Client: The target is an AsnC family transcriptional regulator from the Asgard group: MSRPTAFVMINAEIGEEEEVLRFLNEDIKVDEAYVVYGVYDLVCKVSSDTMKNLKDMVINQIRQAKGVRSTLTMVIVSK

The starting antibody Fv, with its heavy (HC) and light (LC) chains each numbered sequentially, is: VH: QVQLVQSGAEVKKPGASVKVSCKASGYNFILYNMHWVRQAPGQGLEWMGRIVLHVPDTKYAPRLQDRVTMTRDTSTSTVYMELSSLRSEDTAVYYCARLTRRGNAYWGQGTTVTVSS VL: DVVMTQSPLSLPVTLGQPASISCKSSQSLPKKYGYYYLNWFQQRPGQSPRRLIYEASNRASGVPDRFSGSGSGTDFTLKISRVEAEDVGVYYCMQNLYDPYTFGQGTRLEIK

Co-folded model of the target and the binder:
Amino acid sequence: MSRPTAFVMINAEIGEEEEVLRFLNEDIKVDEAYVVYGVYDLVCKVSSDTMKNLKDMVINQIRQAKGVRSTLTMVIVSK
Amino acid sequence: QVQLVQSGAEVKKPGASVKVSCKASGYNFILYNMHWVRQAPGQGLEWMGRIVLHVPDTKYAPRLQDRVTMTRDTSTSTVYMELSSLRSEDTAVYYCARLTRRGNAYWGQGTTVTVSS
Amino acid sequence: DVVMTQSPLSLPVTLGQPASISCKSSQSLPKKYGYYYLNWFQQRPGQSPRRLIYEASNRASGVPDRFSGSGSGTDFTLKISRVEAEDVGVYYCMQNLYDPYTFGQGTRLEIK
């Protein structure tokens, strides 16, 4: 069975992109994270063992992180 | 208020295993990683490894990797550290710790494990 | 493994005087994401450790401002501007840049 996974698009406060990238990679341990050019400033792919834990990480850690202005979350339903 | 409460002292024979528990309260358990650090009598601190709870993902110190296992139970907000094939040099106080890279750290009270024949 | 070497190992200090503890790493600890991965912990007698400093120079919340950290590369320093009786204990540096995380051997601070 696939692990619950989401793509999270992130807009960061100006100058906070590297701190957000560090947080995603080192504290959350996301699958992948990137600073990007475009409508959003970062994108990450994050997986958890349950949908509840995935939602908790997105809502209560990623969205609340220092330097995160806003997020858009796309939960993967099939591959 | 963040609180980490560990299981009680253990006395073991060489070759046995020990499993120490660490129950967390005062915060959302799965949001933060948990580390284990031990301290032999009169000695300094040794990092044993950590578990990322929501994944979960573990990383162990290489010299302990063959003998240590870290697990968690989200229903009881408890992390476990199990050390197998115990030797006398494993006699130590074992701490769980919530060690984010920034800010305050939170430590359990420590669990004394004594390995003697 | 990165070896962290503290000096002195024993530090008797008169109350109200400054104290300085050196921590040297066996290999460079460069910044990553703009930060040093160097921490200082205090362990008072009979207690669990407590973080004083993270990122080489940032005080953790509730840590008195008489504690300060500095350094870069291989050389890091913890300073106490005026030692108080409550500062008795063992101080450890720790690097968390390379696996495994490693601590210095500790510096025992005592009031003489």

Consultant: All structures and binding changes here come from a model's predictions of each variant's interface, not from measurements.

Client: What does HC N33H do to the starting design?

Consultant: It is computed to be favorable and becomes the current lead. In CDR-H1, asparagine only grazes target E26 and D27, whereas histidine hydrogen-bonds to the D27 backbone, probably helped by its longer reach.

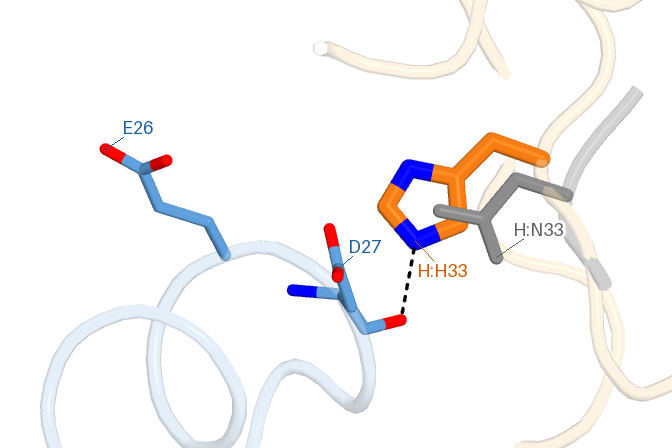
HC N33H is shown with the old side chain gray, the new one orange, and target E26 and D27 blue. Only one of the repeated predictions is pictured each time, with dashes for its possible hydrogen bonds; the text goes by what most predictions agree on, which may be fewer bonds.

Client: What about HC H54L?

Consultant: This replacement is computed to be strongly unfavorable. The CDR-H2 histidine hydrogen-bonds to target S48 and the I28 backbone, which a leucine side chain cannot do. That may explain the loss, though the variant cannot be placed reliably.

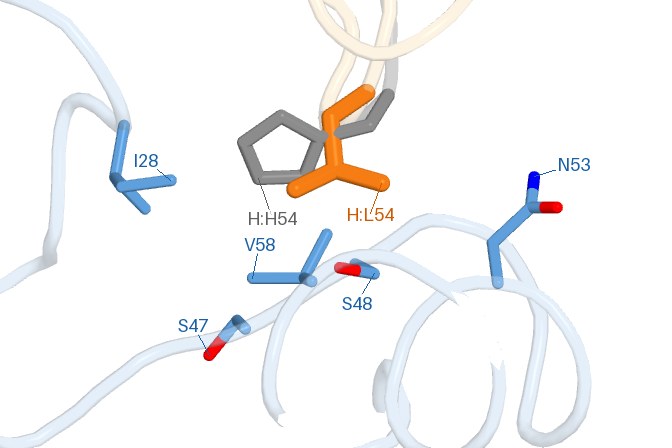
HC H54L is overlaid on the earlier pose near target I28, S48 and V58.

Client: And LC Y35F?

Consultant: It is computed to be neutral, so tyrosine stays. Removing the hydroxyl in CDR-L1 costs a hydrogen bond to target E19, and packing against E19 and R22 fades. HC R102 gains a salt bridge to E19, which may compensate.

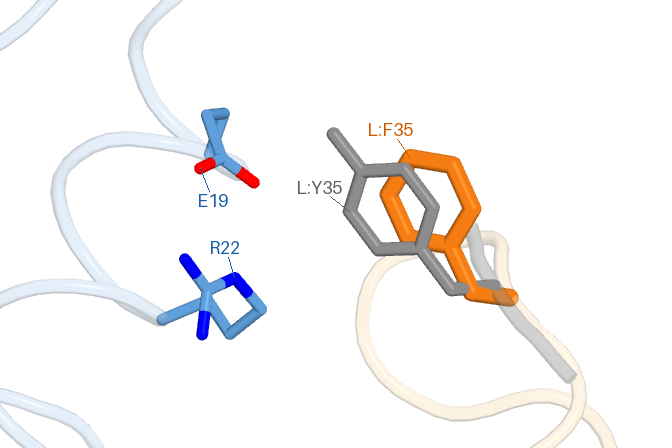
LC Y35F appears beside target E19 and R22.

Client: How does HC H54T with HC V55K fare?

Consultant: The pair is computed to be unfavorable. HC K55 gains a salt bridge to target D31, but HC T54 loses the bond to the target's I28 backbone. I suspect the missing histidine, although this design cannot separate the replacements.

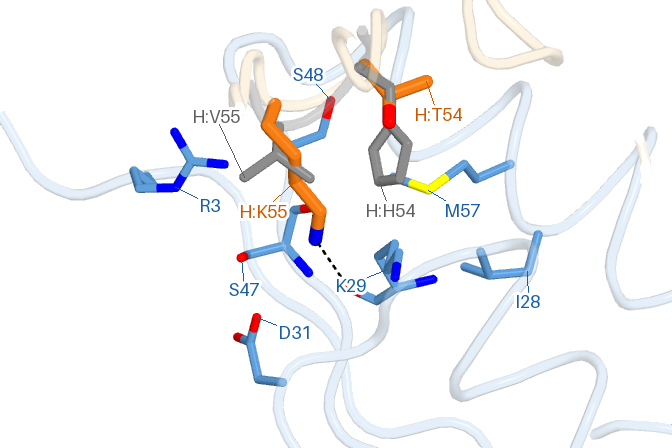
HC H54T and V55K are shown with target I28, K29, D31 and S48.

Client: Suppose HC V55K comes with HC V52I?

Consultant: That design is computed to be neutral and is set aside. HC I52 rests against target K29 as valine does. The lysine again pairs with target D31, but its nearness to the positive R3 may offset that attraction.

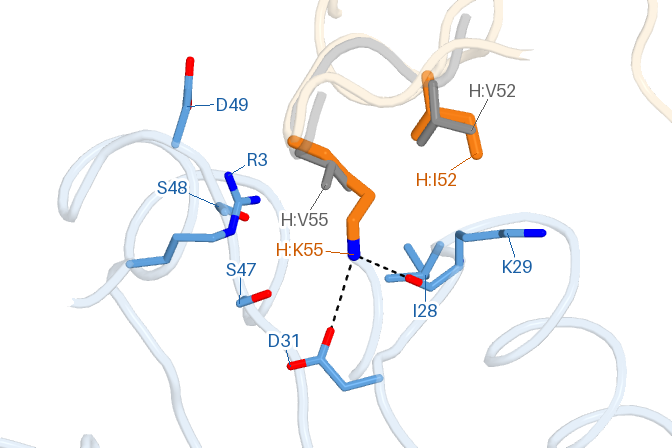
HC V52I and V55K appear with target R3, K29 and D31.

Client: What happens with HC H33N and HC P56G?

Consultant: Together they are computed to be strongly unfavorable. Asparagine keeps the bond to target D27, but the antibody shifts and HC V55 loses its backbone bond to target D49. Proline makes little contact itself, so glycine may hurt by loosening CDR-H2, while the reversion undoes an earlier gain.

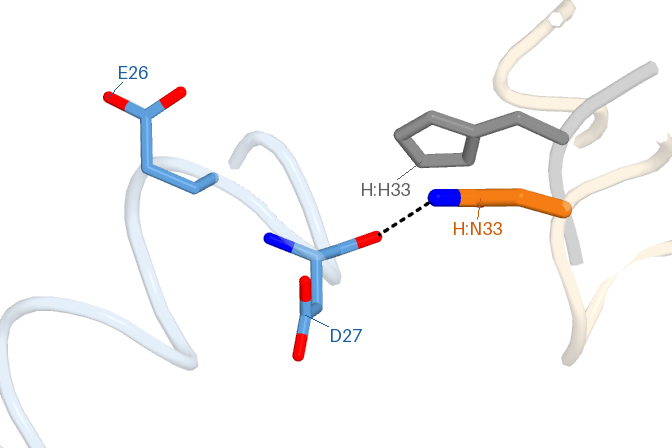
HC H33N is drawn beside target E26 and D27.

Client: And HC V55Q alone?

Consultant: It is computed to be neutral, leaving the current lead unchanged. Glutamine trades backbone bonds with target R3 and D49 for a bond to the K29 backbone, apparently an even exchange.

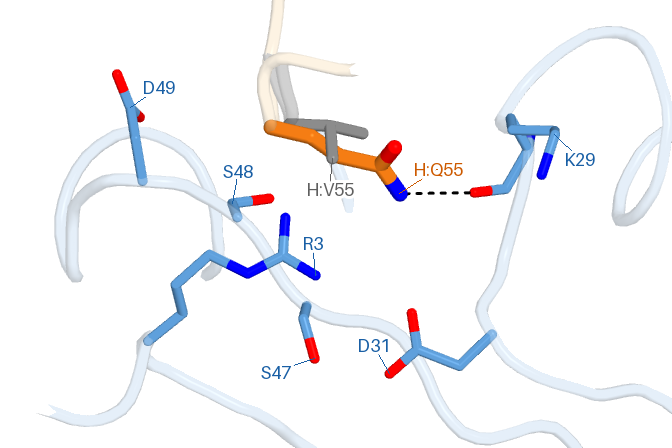
HC V55Q is shown among target R3, K29 and D49.

Client: What about HC H33S with LC N96H?

Consultant: This combination is computed to be unfavorable. Serine loses the bond to the target's D27 backbone, while LC position 96, in CDR-L3, has no stable contact either way. The HC replacement is therefore the likelier cause.

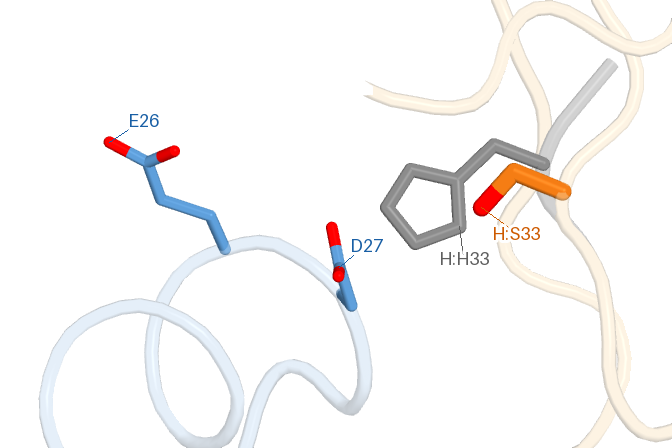
HC H33S appears near target E26 and D27.

Client: How does LC Y33V do?

Consultant: The effect is computed to be strongly unfavorable. This CDR-L1 tyrosine lies along a target helix, covering E18, L21, R22 and E26 and hydrogen-bonding to N25. Valine is presumably too small to substitute, and no dependable bound arrangement emerges.

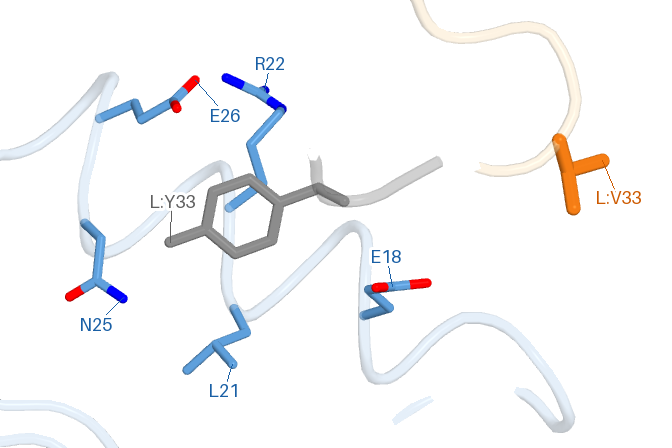
LC Y33V is overlaid on the earlier pose beside target E18, L21, R22, N25 and E26.

Client: And HC H33A?

Consultant: Alanine is computed to be unfavorable. The bond to the target's D27 backbone disappears, as does HC I30's packing against target M57. As a lone replacement, it strengthens the case for histidine here.

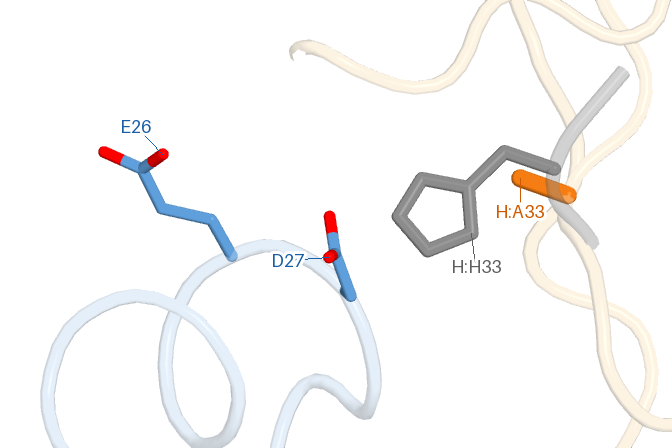
HC H33A is shown with target E26 and D27.

Client: What do LC Y35A and LC Y37L do together?

Consultant: They are computed to be unfavorable. The tyrosines hydrogen-bond to target E19 and E26, respectively, and press against that helix. Neither new residue holds a contact, suggesting that smaller nonpolar side chains suit this charged surface poorly.

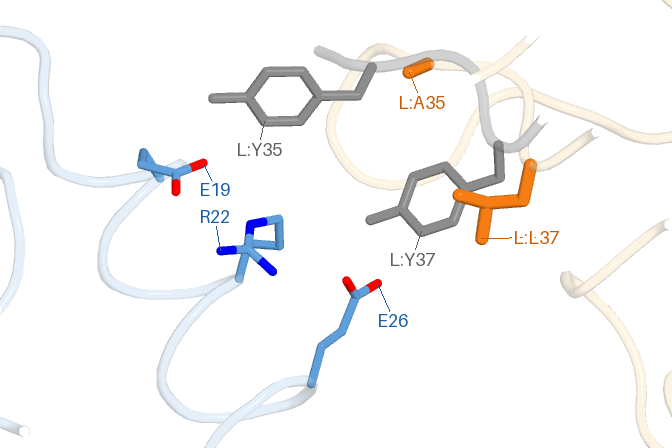
LC Y35A and Y37L appear with target E19, R22 and E26.

Client: What about HC L31R with HC D57E?

Consultant: This design is computed to be favorable, and both replacements enter the current lead. HC R31 gives up leucine's packing against target M57 and V58 but forms a salt bridge to D27 and a hydrogen bond to Q61. Nearby, HC N28 and I30 engage target D56. HC E57 makes no lasting contact, so arginine plausibly matters more, though it is not tested alone.

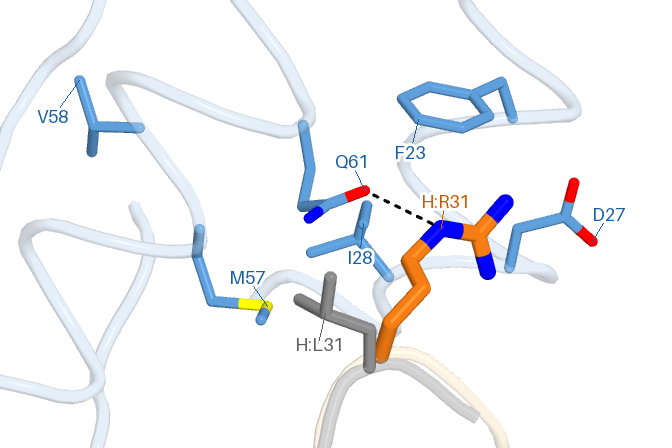
HC L31R is drawn with target D27, M57, V58 and Q61.

Client: And HC V55K with HC R101S?

Consultant: The pair is computed to be favorable and joins the current lead. HC K55 keeps valine's backbone bonds, adding a salt bridge to target D31 and contacts with K29. In CDR-H3, serine swaps a salt bridge to target E26 for a hydrogen bond, while LC Y37 and E55 engage target R22. Removing the arginine may make R22 easier to accommodate. Earlier designs with HC K55 bring no gain, so lysine alone cannot take the credit.

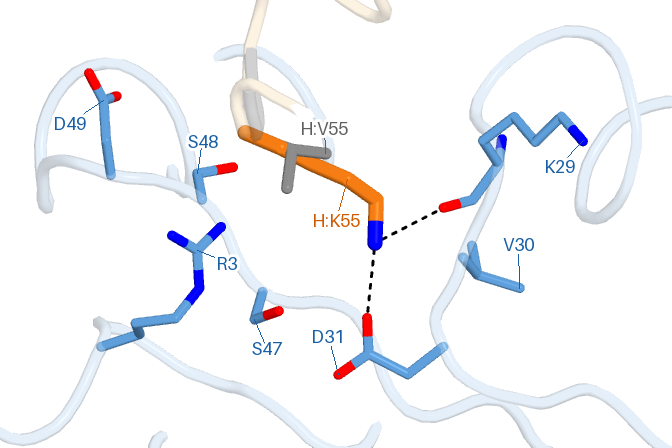
HC V55K is shown with target R3, K29, D31 and D49.

Client: How does LC Y33V fare in this background?

Consultant: Again it is computed to be strongly unfavorable. Valine touches target E18, E19 and R22 but loses L21, E26 and the N25 hydrogen bond, consistent with a need for tyrosine's reach.

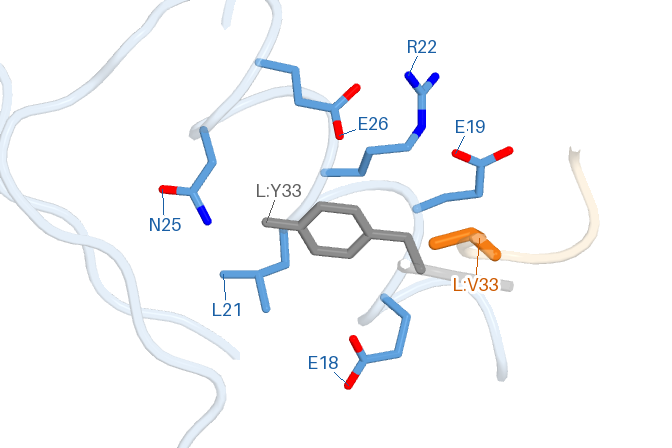
LC Y33V appears beside target E18, E19, L21, R22, N25 and E26.

Client: What about HC V52T with LC Y33F?

Consultant: That design is computed to be strongly unfavorable. Phenylalanine preserves the helix packing but cannot hydrogen-bond to target N25, and LC Y37 loses its bond to target R22. Threonine still meets target K29 but is more polar than valine. The lost hydroxyl is a plausible cause, yet either replacement could contribute.

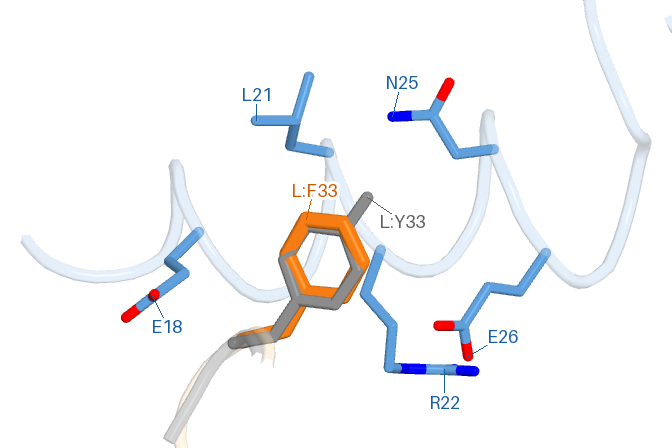
LC Y33F is drawn with target L21, R22, N25 and E26.

Client: And HC R31Y with LC Y37H?

Consultant: The result is computed to be neutral, so neither is kept. HC Y31 exchanges the salt bridge with target D27 for a hydrogen bond to D56 and packing against D56 and M57. LC H37 still bonds to target E26 but releases R22. Gains and losses may cancel.

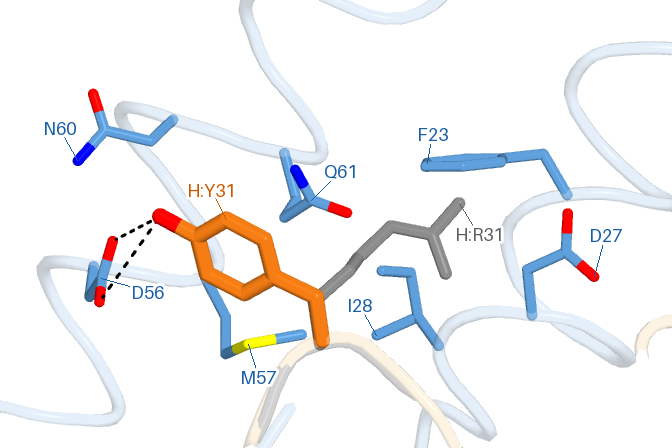
HC R31Y is shown among target D27, D56, M57 and Q61.

Client: Which design is best overall?

Consultant: The current lead, carrying HC L31R, N33H, V55K, D57E and R101S with an unchanged LC, is computed to be far more favorable than the start, with a confidently predicted interface: VH: QVQLVQSGAEVKKPGASVKVSCKASGYNFIRYHMHWVRQAPGQGLEWMGRIVLHKPETKYAPRLQDRVTMTRDTSTSTVYMELSSLRSEDTAVYYCARLTSRGNAYWGQGTTVTVSS VL: DVVMTQSPLSLPVTLGQPASISCKSSQSLPKKYGYYYLNWFQQRPGQSPRRLIYEASNRASGVPDRFSGSGSGTDFTLKISRVEAEDVGVYYCMQNLYDPYTFGQGTRLEIK

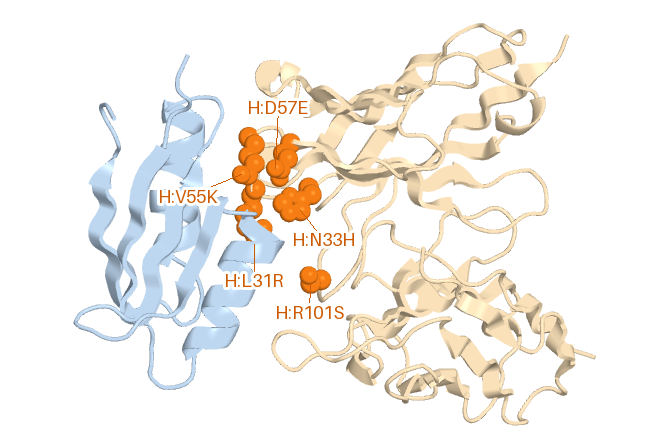
The final complex shows the target in pale blue, the binder in pale orange and the replaced side chains as orange spheres.

Client: What does this target want from a binder?

Consultant: The predictions favor aromatic side chains that can also hydrogen-bond along the target helix from E18 to E26, especially LC Y33, supported by LC Y35 and Y37. They favor histidines at HC 33 and 54, which reach the target's backbone around E26 to I28.

Positive residues at HC 31 and 55 suit target D27 and D31, and a small polar residue suits HC 101, although those gains come from paired replacements and HC 31 and 55 tolerate alternatives. For predicted binding, avoid shrinking LC Y33, replacing either histidine, or removing the rings at LC 35 and 37 together. Less certainly, keep HC V52, HC P56 and the hydroxyl of LC Y33.